# Fitting a nanobody to an acidic, helical site on a SIR2-like protein

A surface that mixes carboxylates with hydrocarbon poses a chemical problem: a binder must cover the nonpolar groups without stripping water from charges it cannot pair. The site considered here, on a SIR2-like domain-containing protein from Weeksellaceae, is such a surface, with aspartates and glutamates set beside isoleucines and aromatic rings, mostly on helices.

Target sequence: MEIKKIYDYFLDTLSHCGSFILSSNYDTINYEIFEEFDIGVITFLHKDSLNQLFDAEMITLDVYNKCYILREKVLELQNLGLWKIDLVKTNEKWREVIILCDEIHNIMDSK

Starting nanobody (VHH) sequence: QWQLVESGGGLVQAGGSLRLSCTASGFTFSDYLVGWYRQTAGNEREWVALIFPDGMIFYADSVKGRFTISRDNAKNTVYLQMNSLKPEDTAVYYCTAAKLSPHRLSSRYWGQGTPVTVSS

In silico complex, binder last:
């Protein structure tokens, strides 16, 4: 896959999660998180994708590390049985995911 | 009109094997990321295995080494070979396809699900 396409899919993945989720309705959360963010995190935030983006100088080391941690936190939600739409707005581990998405957006927007 | 149809689910004892199949109609898999999710009661669907058109494969840690995903684009079919099955693999298994468009994944499709029960 072209590095430019990987970067576009990476950016799209990150666009599906952030503090806007906390004010979103059920249908929006289902679409943004459980249809789009989910599959993008598995694939375009995988270390192989992040390595290619970092090696091509498309992302900084800080962004790389935060996206790696983001993916690990999302997988942790699944492993702990917290992968539930009803917990997205109230669970502390979900809150950590949402805040980290905001941090990543802020870093990338300040370039 | 599109459709994804799963088959191969059923009841199996722990340590046993099953092979799931999913066939697409109304579109072709050639530009699609395809794979398998599963769902247990009270949870959202969670990923199991995904395969890209170029053959790149992703497995959930809980199934790595036990499950094998493959695709046959000529038959518009994706397979999941499930070996060394455990009771915790009990779920409804869903086939999914997502189109690799120029700037994003799009056109996410889901099958109806095939139940798998692993008894101790």
């Amino acid at each position: 896959m072209e590095i430019k396409k990987i970067y576009d899919y990476f950016l799209d993945t990150l666009s599906h999660c952030g503090s806007f989720i906390l004010s979103s309705n059920y249908d929006t959360i289902n679409y943004e998180i459980f249809e789009e963010f989910d599959i993008g995190v598995i694939t375009f935030l995988h270390k192989d994708s992040l390595n290619q983006l970092f090696d091509a100088e498309m992302i900084t080391l800080d962004v790389y590390n935060k996206c790696y941690i983001l993916r690990e936190k999302v997988l942790e939600l699944q492993n702990l049985g917290l992968w539930k739409i009803d917990l997205v707005k109230t669970n502390e581990k979900w809150r950590e995911v949402i805040i980290l998405c905001d941090e990543i957006h802020n870093i990338m927007d300040s370039k | 009109q599109w459709q994804l149809v799963e088959s191969g689910g059923g009841l199996v004892q722990a340590g046993g094997s099953l092979r799931l199949s999913c066939t697409a109609s109304g579109f072709t898999f050639s530009d699609y990321l395809v794979g398998w999710y599963r769902q247990t009661a009270g949870n959202e669907r969670e990923w199991v295995a995904l395969i890209f058109p170029d053959g790149m494969i992703f497995y959930a840690d809980s199934v790595k080494g036990r499950f094998t995903i493959s695709r046959d684009n000529a038959k518009n079919t994706v397979y999941l070979q499930m070996n060394s099955l455990k009771p915790e693999d009990t779920a409804v298994y869903y086939c999914t396809a997502a189109k690799l468009s120029p700037h994003r994944l799009s056109s996410r499709y889901w099958g109806q699900g095939t139940p798998v029960t692993v008894s101790s």

Numbering is sequential along each chain and follows no antibody scheme. The binder initially meets the target through its framework and all three complementarity-determining loops, CDR1, CDR2 and CDR3. Structures and outcomes are computed rather than measured, with each shift in binding reflecting how a predictive model rates the interface. Each variant is made from, and compared with, the incumbent, the best design so far. All changes are to the binder.

## Aspartate 54 to glutamate, phenylalanine 58 to histidine, proline 102 to leucine

In CDR2, Asp54 grazes target Met1, and Phe58 rests against target Thr43 and His46. Pro102, in CDR3, brushes target Lys5, Asp8 and Tyr9. The variant is a poorer predicted binder. The pose shifts, bringing Glu54 to target Lys5 and His58 to target Ile6 and Ser49, while Leu102 finds no lasting partner. Lost packing by binder Leu50 and Phe52 may outweigh these new contacts.

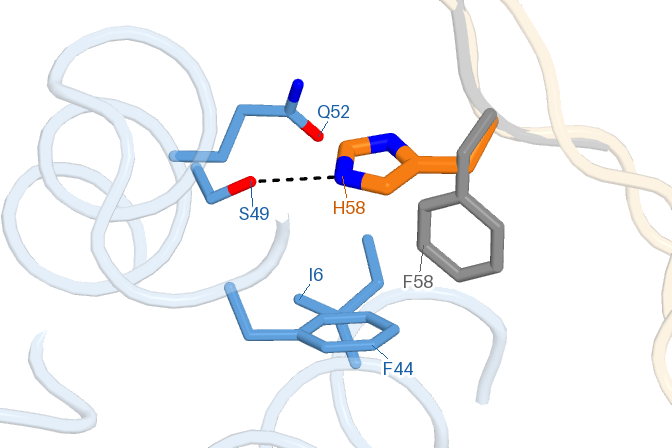
Phenylalanine 58 to histidine, with the old binder laid onto the new pose, showing the old side chain in gray, the new in orange, and target Ile6, Phe44, Ser49 and Gln52 in blue. The close-ups each come from a single predicted structure, whose polar contacts are dashed; some don't hold up in repeat predictions, and the text doesn't count them.

## Leucine 50 to aspartate, leucine 100 to isoleucine, arginine 108 to tyrosine

Leu50 in CDR2 covers target Ile39 and Ile42. In CDR3, Leu100 meets target Tyr9, while Arg108 lies along target Ile39 and hydrogen-bonds to the Glu35 backbone. Computed binding goes down sharply, and no reliable pose emerges. A carboxylate facing two isoleucines is a plausible cause, although the other changes may contribute.

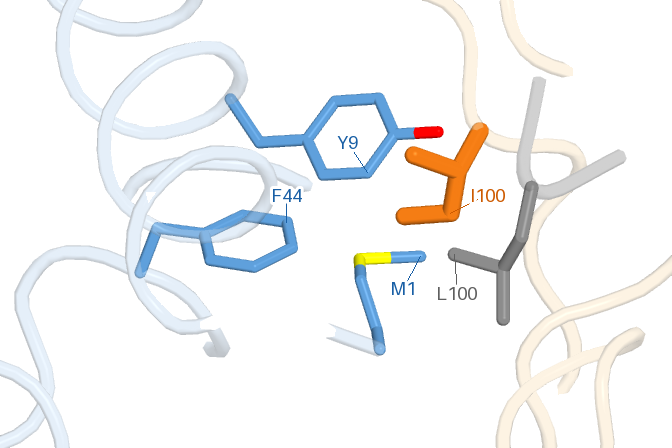
Leucine 100 to isoleucine, with target Met1, Tyr9 and Phe44.

## Phenylalanine 58 to isoleucine, leucine 100 to isoleucine, serine 101 to asparagine

Binder Phe58 contacts target Thr43 and His46, while Leu100 and the backbone of its neighbor Ser101 both engage target Tyr9. The calculation strongly disfavors the variant and cannot place it with confidence. Isoleucine branches close to the backbone and may fit poorly at either position.

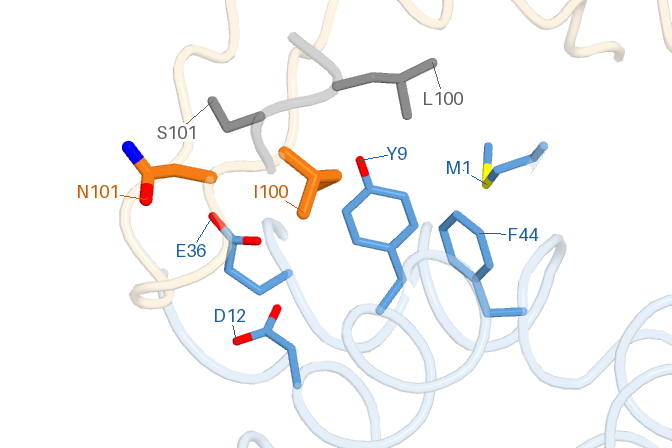
Leucine 100 to isoleucine and serine 101 to asparagine, laid onto the earlier pose near target Tyr9, Asp12 and Phe44.

## Phenylalanine 58 to tryptophan, serine 101 to phenylalanine

Two binder side chains grow: Phe58, beside target Thr43 and His46, and Ser101, whose backbone hydrogen-bonds to target Tyr9. The variant underperforms badly in silico. Crowding is conceivable, but there is no dependable pose in which to check it.

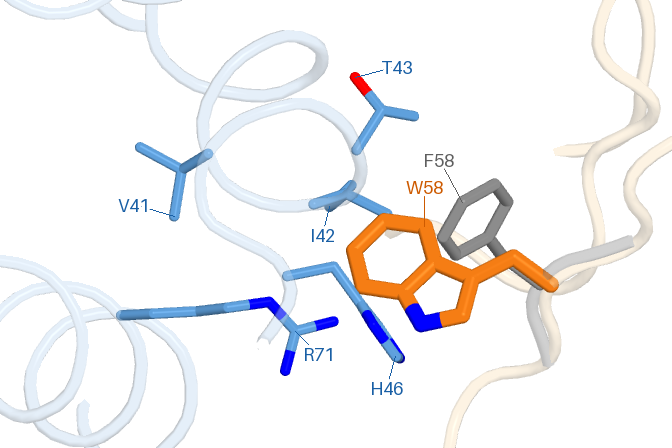
Phenylalanine 58 to tryptophan, laid onto the earlier pose near target Ile42, Thr43 and His46.

## Histidine 103 to methionine, arginine 104 to phenylalanine, arginine 108 to tyrosine

In CDR3, His103 hydrogen-bonds to target Asp8, and Arg108 to the target's Glu35 backbone. Arg104 forms a salt bridge with target Glu36 and also contacts Asp12 and Tyr31. This is a far poorer predicted binder, and its placement is uncertain. Removing two positive charges probably reduces attraction to the acidic surface.

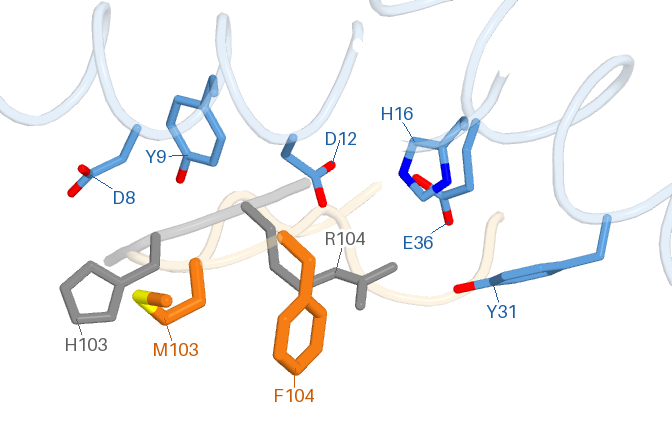
Arginine 104 to phenylalanine and histidine 103 to methionine, with target Asp8, Asp12, Tyr31 and Glu36.

## Phenylalanine 58 to glycine, arginine 104 to leucine

These changes replace the binder's ring against target Thr43 and His46 and its charge opposite target Glu36. Computed binding falls steeply, leaving no trustworthy pose. The simultaneous loss of contacts from two loops may be responsible.

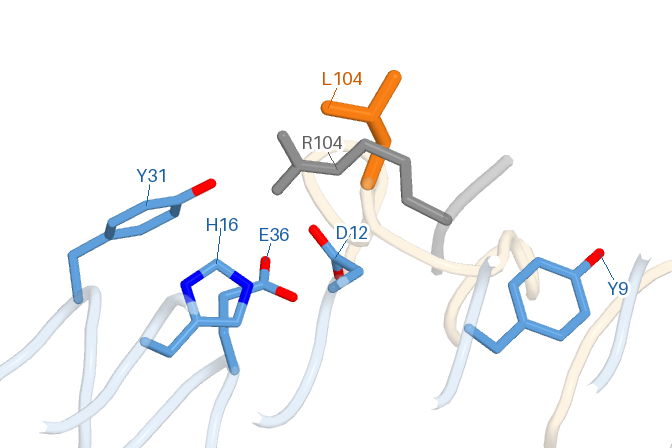
Arginine 104 to leucine, laid onto the earlier pose near target Asp12, Tyr31 and Glu36.

## Leucine 50 to phenylalanine, aspartate 54 to glutamate, leucine 100 to isoleucine

Binder Leu50 sits on target Ile39 and Ile42, Asp54 near target Met1, and Leu100 on target Tyr9. The variant is disfavored by the calculation. Locally the contacts look reasonable: Phe50 keeps both isoleucines, Glu54 pairs with target Lys5, and Ile100 reaches target Tyr9 and Phe44. However, the pose shifts and framework Tyr37 and Glu44 lose target Asp38 and Phe34, respectively, which may cost more than the loops gain.

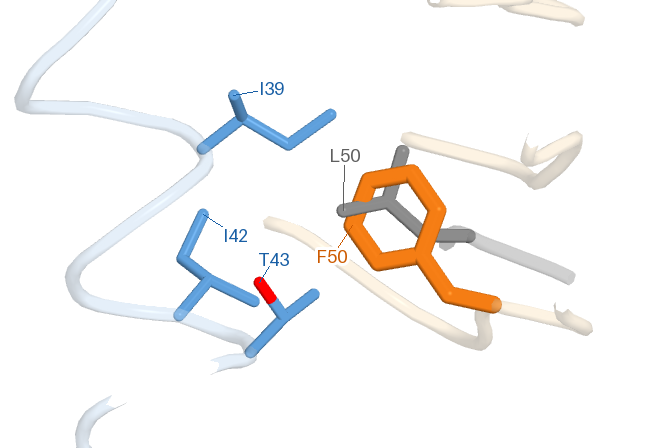
Leucine 50 to phenylalanine, with target Ile39, Ile42 and Thr43.

## Proline 102 to isoleucine, histidine 103 to arginine, leucine 105 to arginine

Within CDR3, Pro102 skims target Lys5, Asp8 and Tyr9, His103 hydrogen-bonds to target Asp8, and Leu105 leans on target Ile39 and Phe44. The variant outperforms the starting design in silico and becomes the incumbent. Ile102 packs against target Asp8 and Tyr9, Arg105 meets target Tyr31 and forms a salt bridge with Glu35, and Arg103 only grazes target Asp12. Binder Leu100 takes over the nonpolar patch that Leu105 vacates. Added positive charge and repacking probably both help, though no change is isolated.

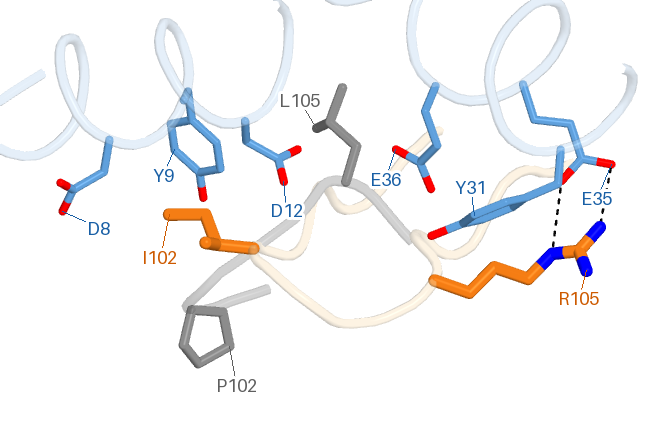
Leucine 105 to arginine and proline 102 to isoleucine, with the old binder laid onto the new pose near target Asp8, Tyr9, Tyr31 and Glu35.

## Serine 106 to arginine, arginine 108 to glycine

In the new incumbent, CDR3 Ser106 hydrogen-bonds to target Glu36, and Arg108 holds the target's Glu35 backbone and Ile39. The variant is a much poorer predicted binder, with no credible pose. Net charge is unchanged, suggesting that the placement of polar groups matters.

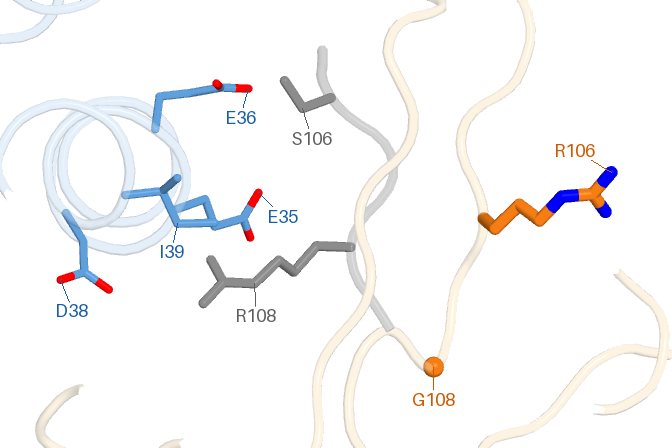
Arginine 108 to glycine and serine 106 to arginine, laid onto the earlier pose near target Glu35, Glu36, Asp38 and Ile39.

## Aspartate 54 to isoleucine, arginine 108 to lysine

Binder Asp54 and Arg108 hydrogen-bond to the target backbone at Met1 and Glu35, respectively. Computed binding goes down. Ile54 packs against target Met1, whereas Lys108 only brushes target Phe34, Glu35, Asp38 and Ile39. Losing both hydrogen bonds may explain the decline, despite the retained positive charge.

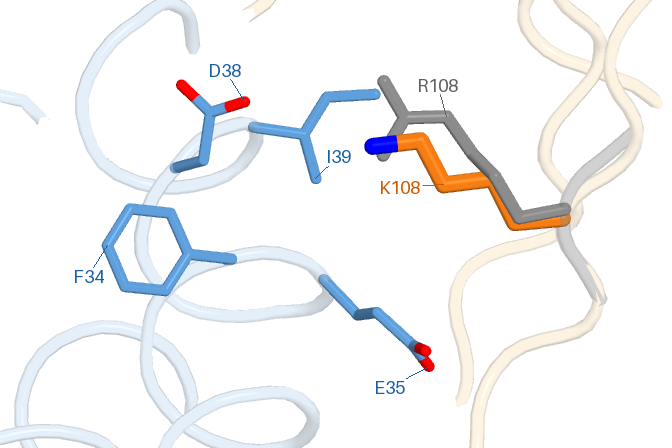
Arginine 108 to lysine, with target Phe34, Glu35, Asp38 and Ile39.

## Methionine 56 to leucine, serine 101 to glycine, arginine 104 to threonine

All three binder residues make only glancing contacts: CDR2 Met56 with target Met1, Ser101 with target Tyr9 and Asp12, and Arg104 with target Tyr31 and Glu36. Computed binding is essentially unchanged, and the incumbent stays. Gly101 remains marginal, and Leu56 and Thr104 have no steady partners. Arg104 appears dispensable now that its original salt bridge is gone.

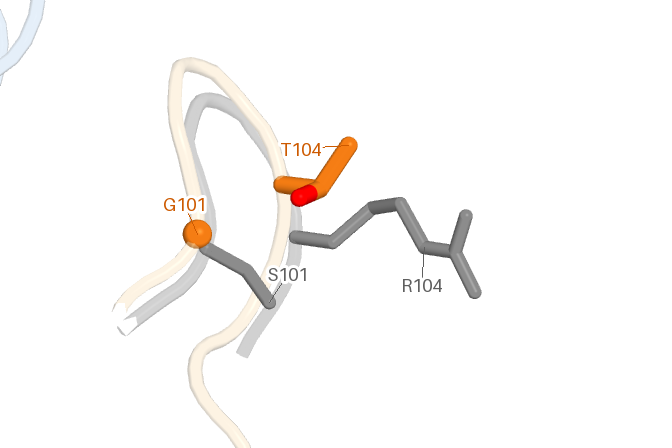
Serine 101 to glycine and arginine 104 to threonine, with no target residue close enough to draw.

## Methionine 56 to serine, arginine 104 to leucine, arginine 108 to histidine

Binder Met56 and Arg104 lie at the fringe of the interface, while Arg108 engages target Glu35 and Ile39. The calculation heavily disfavors this variant and yields no reliable pose. The preceding tolerance at positions 56 and 104 casts suspicion on the shorter, mostly neutral histidine, although the replacements at those two positions differ here.

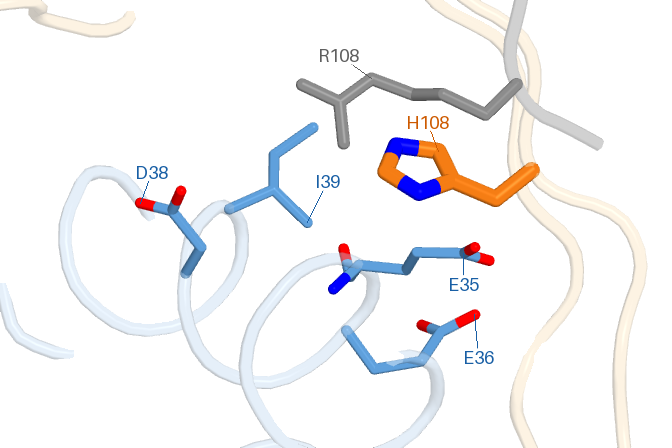
Arginine 108 to histidine, with target Glu35, Glu36, Asp38 and Ile39.

## Aspartate 54 to glutamate, serine 101 to isoleucine

Binder Asp54 hydrogen-bonds to the backbone of target Met1, and Ser101 scarcely reaches target Tyr9 and Asp12. The variant performs about as well in silico and is not carried forward. Glu54 trades the hydrogen bond for packing against the same methionine, and Ile101 makes no consistent contact. That bond therefore seems inessential.

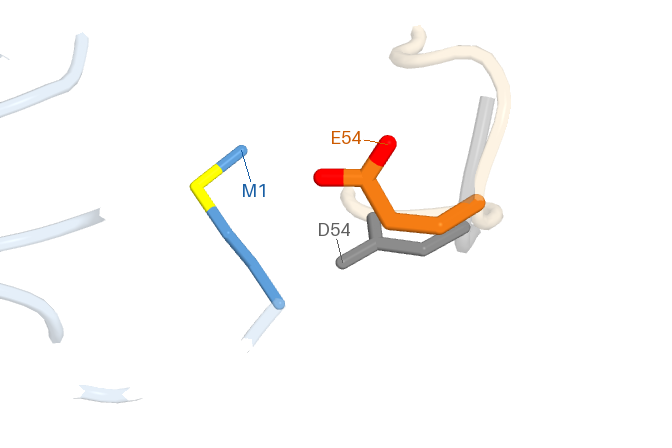
Aspartate 54 to glutamate, with target Met1.

## Phenylalanine 58 to glutamine, serine 101 to leucine, isoleucine 102 to lysine

Binder Phe58 rests on target Thr43 and His46, and Ile102 on target Asp8 and Tyr9, while Ser101 is peripheral. The result is a poorer predicted binder. It adopts a different pose, with Gln58 contacting target Ile6 and Gln52, and neither Leu101 nor Lys102 steadily engaged. Making two packing residues polar may undermine the earlier orientation.

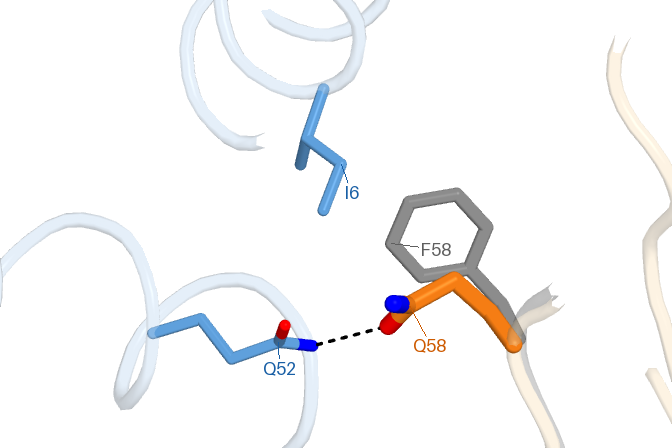
Phenylalanine 58 to glutamine, with the old binder laid onto the new pose near target Ile6 and Gln52.

## Phenylalanine 29 to isoleucine, phenylalanine 52 to leucine, arginine 108 to tryptophan

Phe29 in CDR1 has no regular partner, Phe52 in CDR2 covers target Met1, Thr43 and Phe44, and Arg108 contacts target Glu35 and Ile39. Computed binding holds roughly level, so the incumbent remains. Ile29 stays unengaged, Leu52 grazes target Thr43, and Trp108 keeps target Ile39 but loses the hydrogen bond. New contacts, including a bond from binder Trp47 to target Gln78, may compensate.

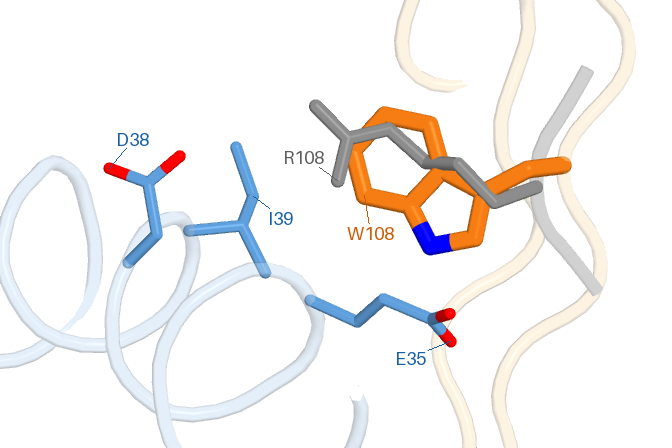
Arginine 108 to tryptophan, with target Glu35, Asp38 and Ile39.

## Phenylalanine 52 to leucine, serine 101 to glycine, arginine 105 to lysine

Binder Phe52 spans target Met1, Thr43 and Phe44, Ser101 skims target Tyr9 and Asp12, and Arg105 engages target Tyr31 and Glu35. The calculation favors the variant, and all three changes are kept. Leu52 retains target Phe44, Gly101 brushes target Tyr9, and Lys105 has no stable partner, while binder Leu33 regains target Ile39. These contacts do not explain the improvement, though glycine might ease strain in the loop.

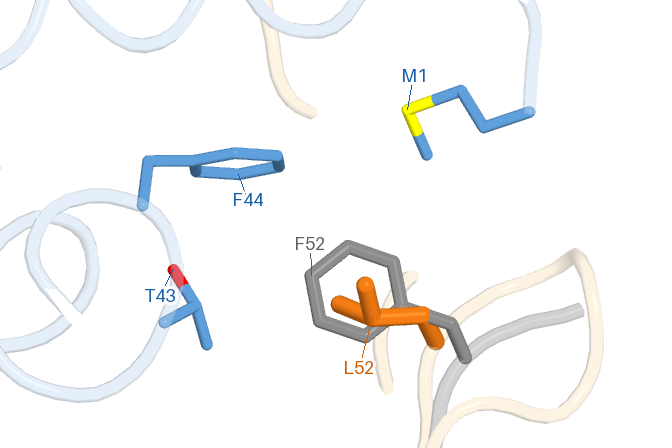
Phenylalanine 52 to leucine, with target Met1, Thr43 and Phe44.

## Isoleucine 102 to valine, arginine 104 to methionine

Neither CDR3 residue consistently touches the target in this incumbent. Computed binding goes up, and the variant takes its place. Val102 lightly contacts target Tyr31 and Glu36, Met104 hydrogen-bonds through its backbone to target Tyr31, and binder Arg108 gains packing against target Glu35. Since the new bond does not use the methionine side chain, the benefit may come from how the loop settles.

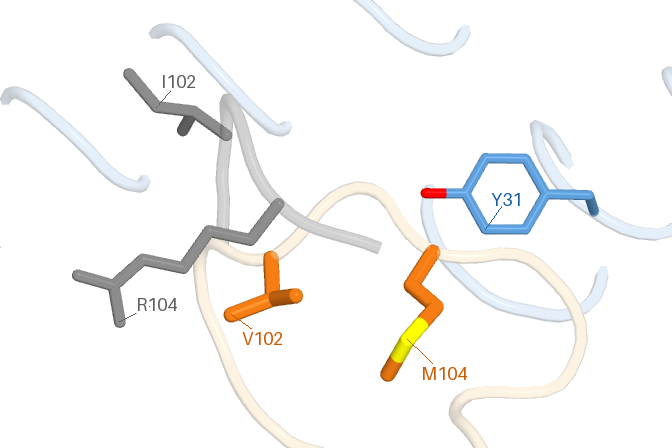
Isoleucine 102 to valine and arginine 104 to methionine, with the old binder laid onto the new pose near target Tyr31.

## Valine 102 to isoleucine, lysine 105 to arginine

Both changes restore earlier binder residues. Val102 lies loosely against target Tyr31 and Glu36, and Lys105 now packs against that tyrosine. The variant underperforms in silico. Ile102 returns to target Asp8 and Tyr9, and Arg105 keeps target Tyr31, but binder Arg103 loses a hydrogen bond to target His16 and Leu52 leaves target Phe44. The value of these residues seems to depend on the surrounding loop.

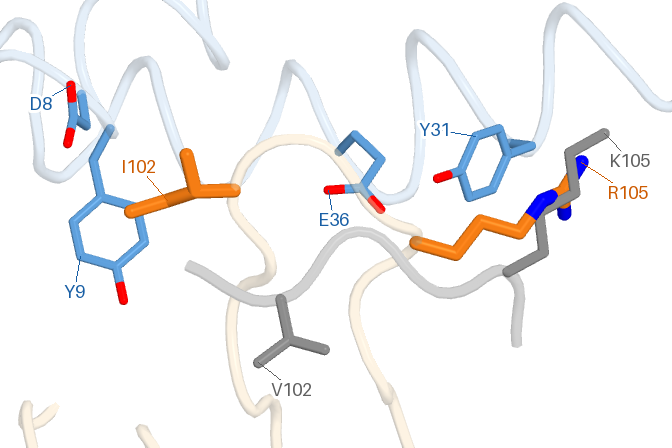
Lysine 105 to arginine and valine 102 to isoleucine, with the old binder laid onto the new pose near target Asp8, Tyr9, Tyr31 and Glu36.

## Aspartate 54 to tryptophan, phenylalanine 58 to glutamine, arginine 108 to tyrosine

Binder Asp54 holds target Met1, Phe58 covers target Thr43 and His46, and Arg108 contacts target Glu35 while forming a salt bridge with Asp38. Computed binding drops greatly. In a shifted pose, Trp54 meets target Met1 and Phe44, Gln58 keeps target His46, and Tyr108 preserves the bond to the target's Glu35 backbone. Target Asp38 loses both the salt bridge and binder Tyr37, a likely part of the penalty.

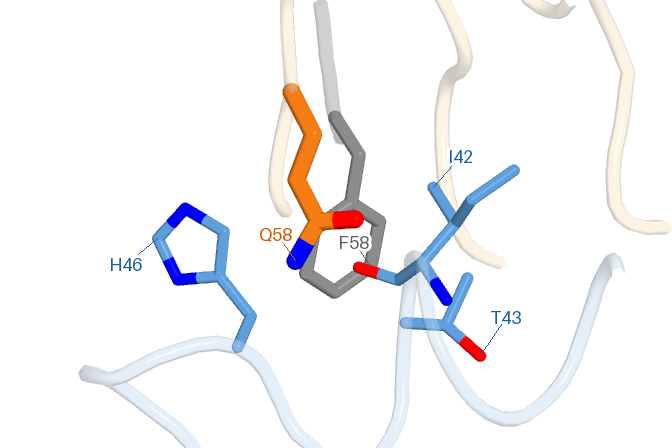
Phenylalanine 58 to glutamine, with target Ile42, Thr43 and His46.

## What this target wants from a binder

The best design is the variant that introduces Val102 and Met104, inheriting Leu52, Gly101, Arg103 and Lys105. It is a far better predicted binder than the starting nanobody, and its interface is modelled with confidence.

Final sequence: QWQLVESGGGLVQAGGSLRLSCTASGFTFSDYLVGWYRQTAGNEREWVALILPDGMIFYADSVKGRFTISRDNAKNTVYLQMNSLKPEDTAVYYCTAAKLGVRMKSSRYWGQGTPVTVSS

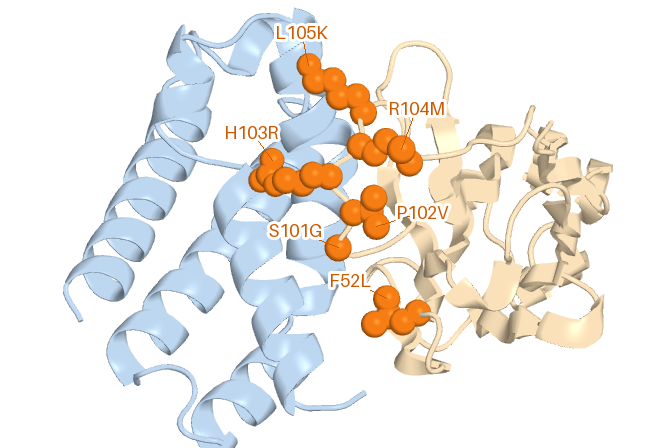
The final complex, with the target pale blue, the binder pale orange, and side chains that differ from the start as orange spheres.

The predictions favor nonpolar binder side chains over the target's hydrophobic patch: Trp47 and Leu50 on target Ile42, Leu52 and Leu100 on target Phe44, and Phe58 on the adjoining target Thr43 and His46. Every variant altering binder position 50, 58 or 100 is disfavored, although each also carries other changes.

Around this patch, they favor well-placed positive charge and hydrogen bonding. Binder Arg103 forms salt bridges with target Asp12 and Glu32 and hydrogen bonds with Ser15 and His16. Binder Arg108 holds the target's Glu35 backbone and shares target Asp38 with framework Tyr37. Of the variants replacing Arg108, only the one with tryptophan holds level. Binder Lys105 and the Met104 backbone engage target Tyr31, and position 104 needs no charge in the remodelled loop.

The predictions weigh against combinations that put polar residues at binder position 50 or 58, remove engaged arginines without compensation, or gain loop contacts at the expense of the framework's hold on target Asp38.